Biochemist: How does an antibody grip a surface where arginines and acidic side chains crowd around a few hydrophobic patches? That is the problem posed by this DUF2007 domain-containing protein from Streptosporangiales.

The target is: MDAIMMLGWLLEHDVNALIRVDAERGGIRPWTFHASGGPQDDRWTVRADAYSAEECLQQVRKALRAHGLDLPEQGS

The starting Fv is: VH: QVHLQQSGAELLRPGTSVKMSCKASGYTFTDQDIGWTKQRPGHGLEWIGDINAYADVINYNEKFKGKATLTADKSSSTAYMQFSSLTSEDSAIYYCARPPYVLEVDGSTSYWGQGTSVTVSS VL: DIILTQDELSNPVTSGESVSISCRSSKSLLDDFGDNLLNWFLQRPGQSPQLLIYLASNRASGVSDRFSGSGSGTDFTLEISRVKAEDVGVYYCQQTRHAPLTFGGGTKLEIK

Here is the predicted structure of the unmutated complex.
């Protein structure tokens, strides 16, 4: 699953999400995923920082699964 | 439970090399980075580098490039660090750690090995 | 490299009192998300470092609510309330905003 499709899926599931690269971090985990969701009185937030896009997306899948969100595999 | 088990203490001569290990258990080894840190009395803590076996990514502190070599063996869930051309300044305790790369409001933490003591005789 | 400066505590702390430990960074640790990429660790005698605080103010899993972190940009504080014997050790701040990762020089907490 590419990042754009993932963000679209998250939007459909009422998850605020951001994926970005921070060129100013000088190569220290410049890929960041940030997400928040859940009921107003029990909001959760997650943040992952990674050295590669592939690592970042793997961390994203694990973080979201911990909140009951099971991202579709490729082509879903 | 997450556990990082490091190899035992080393007593070495100047000019030789050493390879120490960090065996991970209680989680999927390729899911997280293993970071290495040097602790020498009077010099505090120094970050050496990180390795992630999933994406085959290795990042070094520039100070340790050419000195330290980080590797990993997925089949044994073990990270390794090799130091070359040892001097007395390499005498230190070396830690491996799994830092908390997924940060959540209700519970993130890091896990550290017990440390490997390296003594380079003068 | 980013320098993190930690002051020494001037006096041993009496058990049950509160203490503040400072960390000052030579460069801002604030990122574009508004997070401060500053961690606090405790290293008890003979033990490995233990994460106490991440993102400047969030307590790590299993850490007592007697520990709290605050600050932003370049100035950060770790507060320890009702200090106990188990809190003895060296406290390190660490920044992860700018390569290479760096630690403060440490602040030793002793109880009289």
């Amino acid at each position: 699953m590419d990042a754009i499709m993932m963000l679209g899926w998250l939007l459909e599931h009422d998850v605020n999400a951001l994926i970005r690269v921070d060129a100013e971090r000088g190569g220290i985990r410049p890929w960041t995923f940030h997400a928040s969701g859940g009921p107003q009185d029990d909001r959760w937030t997650v943040r992952a920082d990674a050295y590669s896009a592939e690592e970042c997306l793997q961390q994203v899948r694990k973080a979201l699964r911990a909140h009951g969100l099971d991202l579709p595999e490729q082509g879903s | 439970q997450v556990h990082l088990q490091q190899s035992g203490a080393e007593l070495l001569r100047p000019g030789t090399s050493v390879k120490m290990s960090c065996k991970a258990s209680g989680y999927t080894f390729t899911d997280q980075d293993i970071g290495w840190t040097k602790q020498r009395p009077g010099h505090g803590l120094e970050w050496i580098g990180d390795i992630n076996a999933y994406a085959d990514v290795i990042n070094y502190n520039e100070k340790f490039k050419g000195k330290a070599t980080l590797t990993a063996d997925k089949s044994s869930s073990t990270a390794y660090m090799q130091f070359s051309s040892l001097t007395s300044e390499d005498s230190a305790i070396y830690y491996c750690a799994r830092p908390p790369y997924v940060l959540e409001v209700d519970g993130s933490t890091s896990y550290w090995g017990q440390g490997t003591s390296v003594t380079v005789s003068s | 490299d980013i320098i993190l400066t930690q002051d020494e505590l001037s006096n041993p702390v009496t058990s049950g009192e509160s203490v503040s430990i400072s960390c000052r960074s030579s460069k801002s640790l604030l990122d574009d998300f508004g997070d401060n990429l500053l961690n606090w660790f405790l290293q008890r005698p003979g033990q490995s470092p233990q994460l106490l605080i991440y993102l400047a103010s969030n307590r790590a899993s299993g850490v007592s609510d007697r520990f709290s972190g605050s600050g932003s940009g370049t100035d950060f504080t770790l507060e320890i309330s009702r200090v106990k014997a188990e809190d003895v050790g060296v406290y390190y701040c660490q920044q992860t905003r700018h390569a290479p990762l760096t630690f403060g020089g440490g602040t030793k907490l002793e109880i009289k």

Structural biologist: It has to match charge and shape together. All structures and outcomes here are computed from modelled interfaces, not measured. Numbering is sequential along each chain; binder residues carry VH or VL, and the rest are the target's.

Biochemist: VH N52, in CDR-H2, rests against helical E55 and hydrogen-bonds to it. Does N to S at position 52 improve or worsen binding?

Structural biologist: The prediction is that it improves it, so this becomes the incumbent. Serine keeps the E55 bond and packs on Y51, while VH N59 gains hydrogen bonds to Y51 and the G27 backbone. The shorter side chain probably lets the loop settle closer.

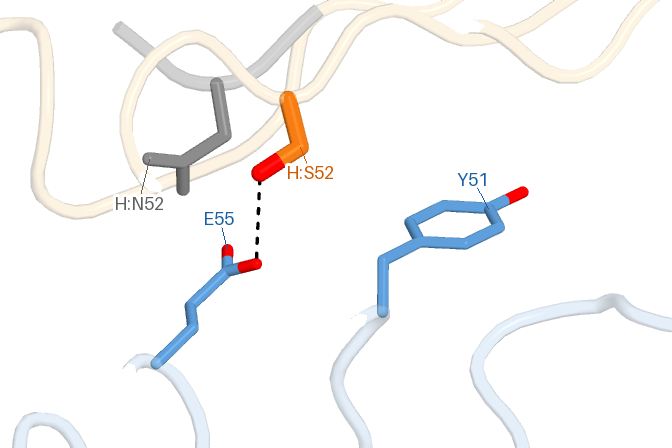
VH N to S at position 52 beside Y51 and E55, with the old side chain gray, the new one orange and target residues blue. Here and below, any dashes link polar atoms that lie close in one sampled model; some don't hold up in repeat predictions, and the text doesn't count them.

Biochemist: VH E104, in CDR-H3, only grazes T45, V46, A63, A66 and H67. Might E to I at position 104 bind more poorly?

Structural biologist: Yes, poorer binding is expected. Isoleucine packs on R47 and pairs with its backbone, but VH D33 and VH D50 stop packing on Y51. The rearrangement may cost more than it gains.

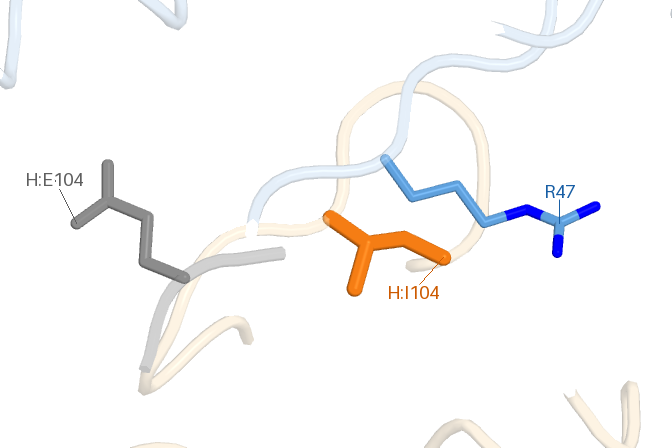
VH E to I at position 104 near R47, with the old binder laid onto the new pose.

Biochemist: Its neighbour VH L103 packs on R47 and makes a backbone hydrogen bond with it. Is binding better with L to I at position 103?

Structural biologist: No, it is predicted to be about the same. Both contacts survive, and pairing with a strand's backbone presumably suits either isomer.

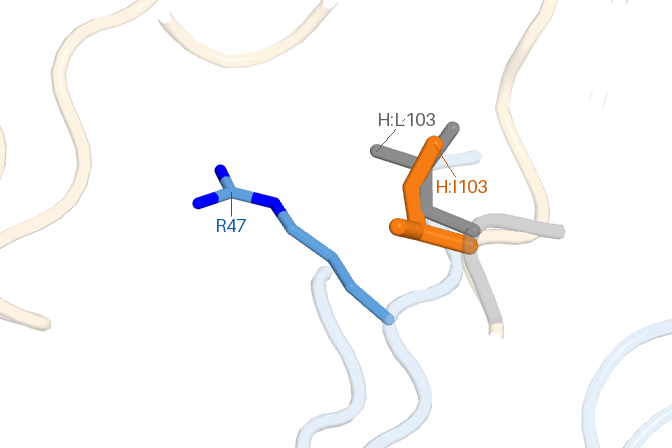
VH L to I at position 103 beside R47.

Biochemist: VH Y54 lies against E54, E55 and Q58 on the helix. Categorise Y to N at position 54: affinity-enhancing, reducing or neutral.

Structural biologist: Affinity-neutral, as modelled. Asparagine hydrogen-bonds to Q58 and, through its backbone, to E55, perhaps making up for the lost ring.

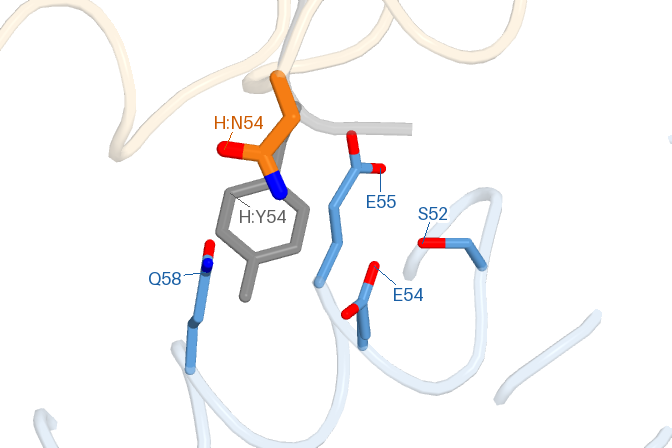
VH Y to N at position 54 with S52, E54, E55 and Q58.

Biochemist: VL H98, in CDR-L3, hydrogen-bonds to the E24 backbone. Is binding preserved with H to A at position 98?

Structural biologist: Preserved and improved, by prediction, giving a new incumbent. Alanine packs on R25, VH W47 reaches I28, and VH D31 bonds to Q58, though VH N59 loses its bond to Y51. Less bulk may let this target loop nestle in.

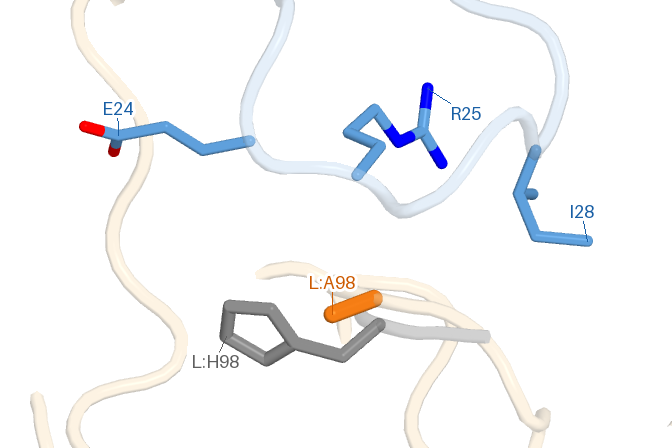
VL H to A at position 98 with E24, R25 and I28.

Biochemist: VH Y101 packs on Q59 and pairs with the D49 backbone. How does binding shift, if at all, with Y to N at position 101?

Structural biologist: It isn't expected to shift. Asparagine keeps the backbone pairing, and its packing and hydrogen bond with R29 seem a fair exchange for the ring.

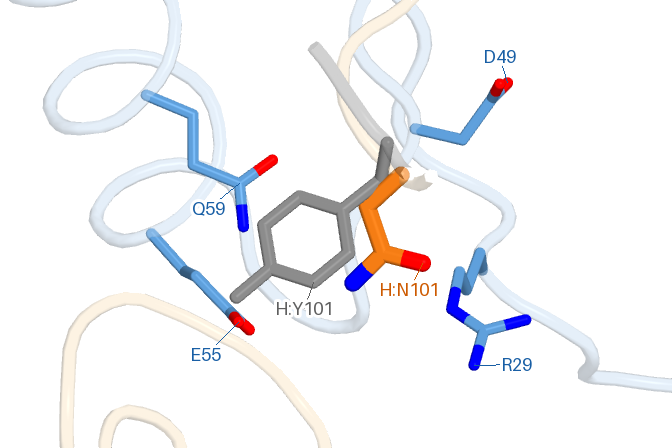
VH Y to N at position 101 with R29, D49, E55 and Q59.

Biochemist: VH A55 touches Y51. Does A to S at position 55 help or hurt?

Structural biologist: Neither; the model looks neutral. Serine merely brushes Y51, S52 and E55, so the original contact probably contributes little.

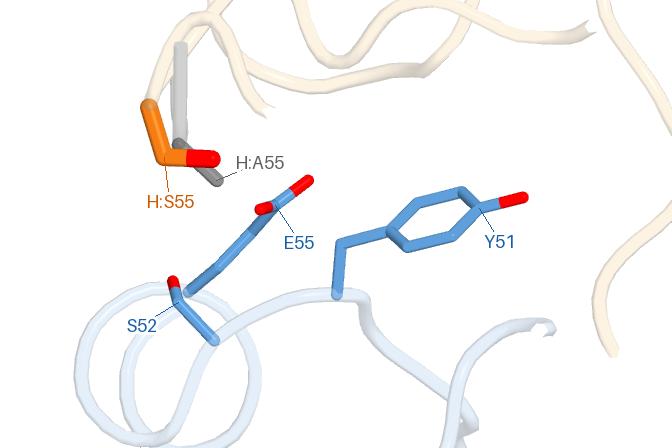
VH A to S at position 55 with Y51, S52 and E55.

Biochemist: VL F33, in CDR-L1, covers L18, R20, T32 and H34 on the target's strands. Might F to M at position 33 weaken binding?

Structural biologist: No; predicted binding is similar. Methionine covers the same patch and reaches R47, suggesting that aromaticity is dispensable.

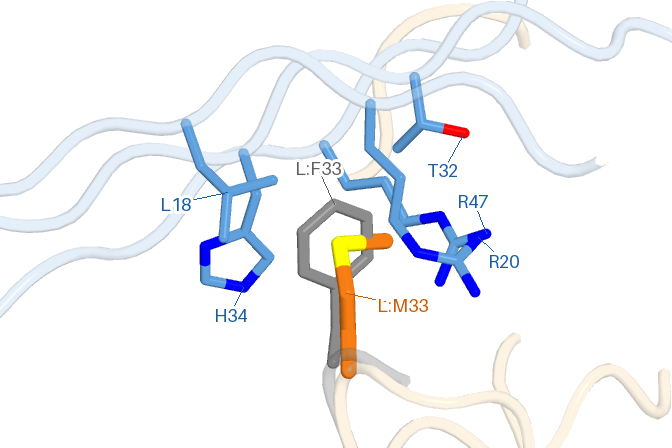
VL F to M at position 33 with L18, R20, T32, H34 and R47.

Biochemist: Back to VH Y54, against E54, E55 and Q58. Does Y to F at position 54 bind better?

Structural biologist: No, about the same in the model. The ring packs as before, so the hydroxyl appears unnecessary.

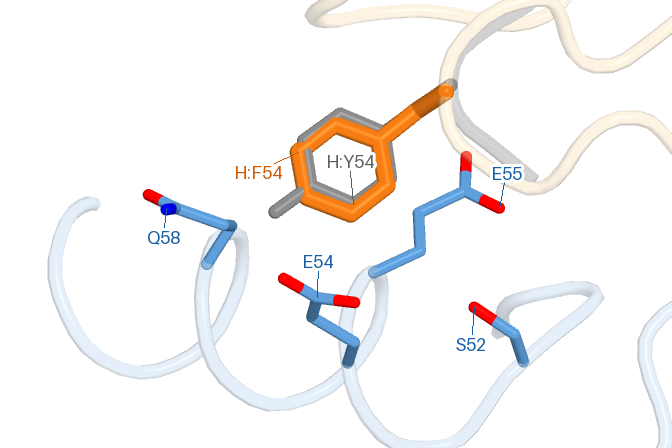
VH Y to F at position 54 with S52, E54, E55 and Q58.

Biochemist: VH D50 forms a salt bridge with R29, and both packs on and hydrogen-bonds to Y51. How would you categorise D to Y at position 50?

Structural biologist: Strongly affinity-reducing, by prediction. Tyrosine keeps the Y51 contacts and bonds to the G27 backbone, but the salt bridge goes, as does VH W47's packing on I28. Lost charge and added bulk probably both matter.

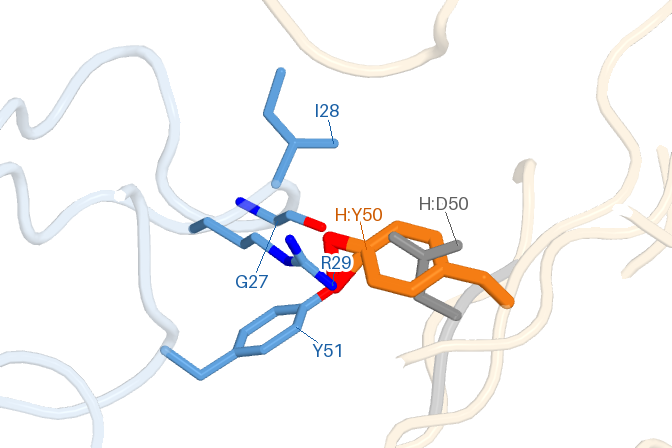
VH D to Y at position 50 with G27, I28, R29 and Y51.

Biochemist: The incumbent's VH S52 packs on Y51 and bonds to E55. Is binding preserved with S to K at position 52?

Structural biologist: No, it is predicted to fall sharply. Lysine forms a salt bridge with E55 but leaves Y51, and VH Y54 comes away from E54 and Q58. Since serine also beats asparagine, space here seems to matter more than charge.

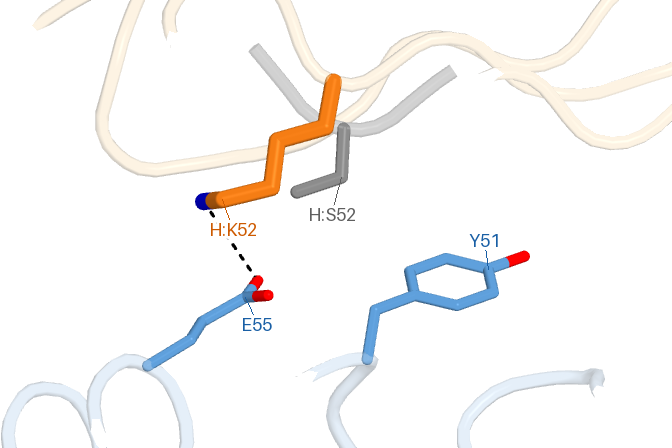
VH S to K at position 52 beside Y51 and E55.

Biochemist: VL T96 hydrogen-bonds to R25 through its own backbone. Does binding shift with T to S at position 96?

Structural biologist: No shift is predicted. The bond remains, presumably because it doesn't rely on threonine's methyl group.

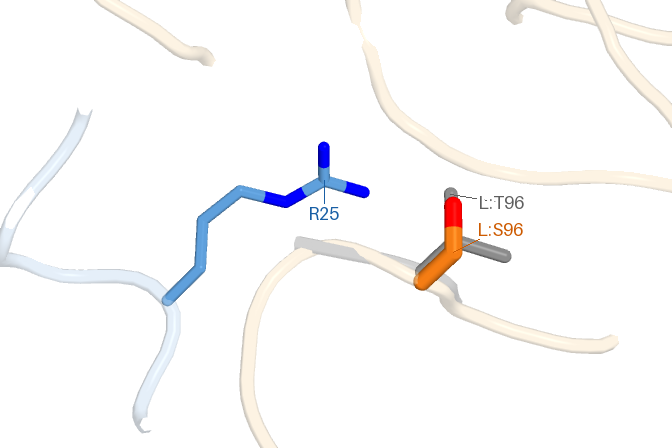
VL T to S at position 96 beside R25.

Biochemist: Consider VL F33 again, over L18, R20, T32 and H34. Does F to I at position 33 improve or worsen binding?

Structural biologist: It improves it in the model, and becomes the incumbent. Isoleucine touches the same residues, while VL D32 stops packing on R20 and approaches the like-charged D22. These contacts don't explain the gain.

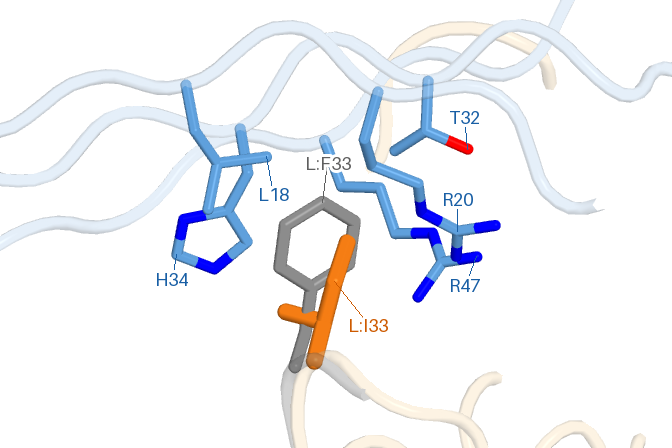
VL F to I at position 33 with L18, R20, T32, H34 and R47.

Biochemist: With VL I33 now on that patch, might I to Y at position 33 bind more poorly?

Structural biologist: No; binding is expected to be similar. Tyrosine packs only on L18 and H34, and VL D32 loses its salt bridge with R20, apparently at little cost. No simple size rule fits this position.

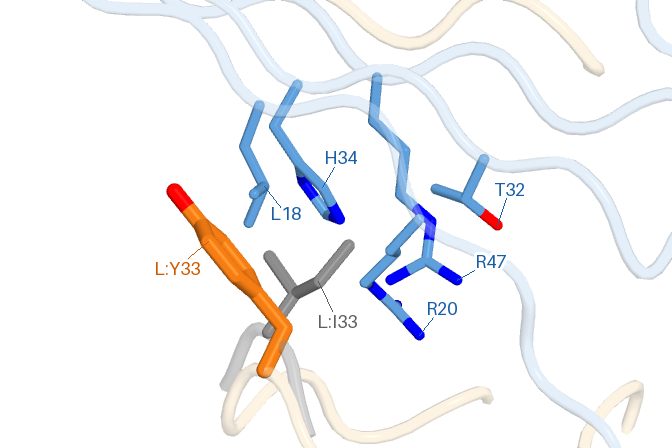
VL I to Y at position 33 with L18, R20, T32, H34 and R47.

Biochemist: VL D31 forms salt bridges with R20 and R47. Is binding better with D to F at position 31?

Structural biologist: No, it is predicted to be far worse. The ring packs on R20, D22, T32 and R47, and VL I33 loses touch with R20 and T32. Hydrophobic contact seems a poor substitute for a carboxylate between arginines.

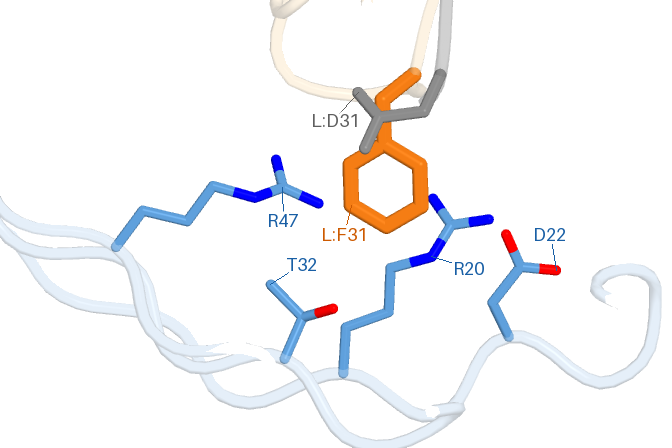
VL D to F at position 31 with R20, D22, T32 and R47.

Biochemist: In this incumbent, VH E104 just skims T45, V46 and H67. Categorise E to I at position 104 in this setting.

Structural biologist: The prediction is affinity-neutral. Isoleucine again packs on R47 and pairs with its backbone, and VH V102 pairs with D49, but VH D50 loses its R29 salt bridge and Y51 hydrogen bond. Gains may offset losses here; the earlier step shows that the balance depends on the background.

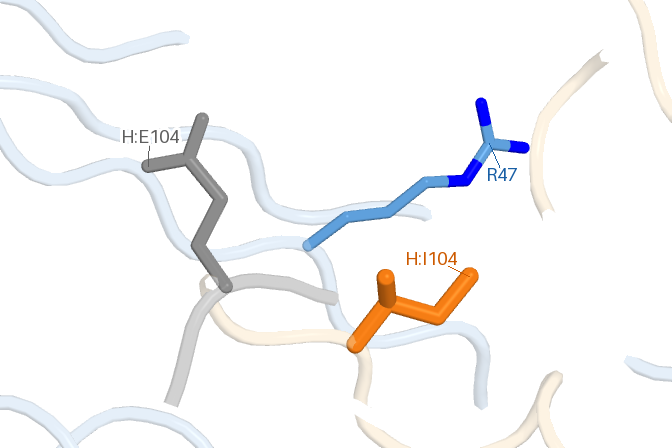
VH E to I at position 104 near R47, with the old binder laid onto the new pose.

Biochemist: VH A53, in CDR-H2, has no persistent contact with the target. Is binding preserved with A to P at position 53?

Structural biologist: Yes, essentially preserved in the model. Proline makes no lasting contact either, and the loop seems to accommodate its rigidity.

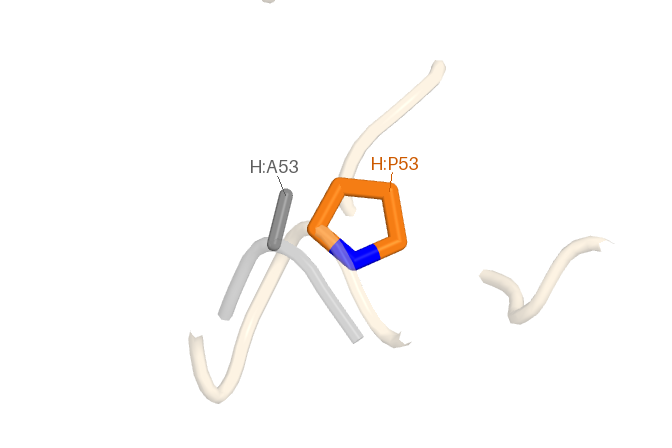
VH A to P at position 53, with no target residue close enough to draw.

Biochemist: Which design comes out best, and what does this target want?

Structural biologist: The best carries three mutations: N to S at position 52 of VH, and H to A at position 98 and F to I at position 33 of VL. It is predicted to bind far better than the start, with moderate confidence in the interface.

Its sequence is: VH: QVHLQQSGAELLRPGTSVKMSCKASGYTFTDQDIGWTKQRPGHGLEWIGDISAYADVINYNEKFKGKATLTADKSSSTAYMQFSSLTSEDSAIYYCARPPYVLEVDGSTSYWGQGTSVTVSS VL: DIILTQDELSNPVTSGESVSISCRSSKSLLDDIGDNLLNWFLQRPGQSPQLLIYLASNRASGVSDRFSGSGSGTDFTLEISRVKAEDVGVYYCQQTRAAPLTFGGGTKLEIK

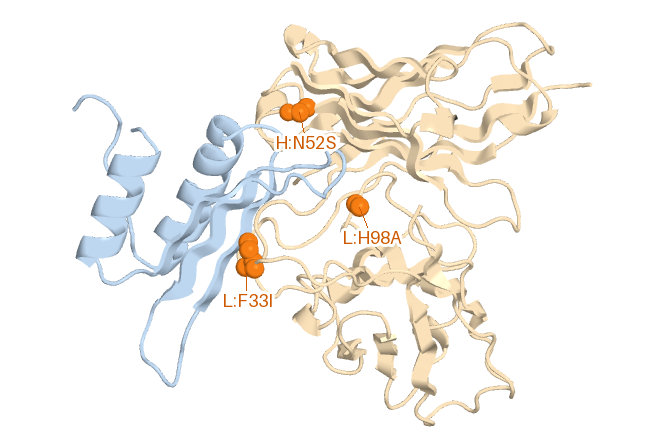
The whole final complex, with the target pale blue, the binder pale orange and side chains that differ from the start as orange spheres.

The predictions favor carboxylates facing the arginines, above all VH D50 at R29 and VL D31 between R20 and R47. They favor small side chains at VH 52, beside Y51 and E55, and at VL 98, against R25. Over the L18 and H34 patch, VL 33 does well with isoleucine, and tyrosine is comparable.

VH L103 pairs with the R47 backbone and accepts isoleucine, while VH 53, 54, 55 and 101 and VL 96 tolerate the replacements tried. Isoleucine at VH 104 offers no predicted gain. What the predictions most disfavor is trading either key aspartate for an aromatic ring, or putting a long side chain such as lysine at VH 52, even when it gains a salt bridge.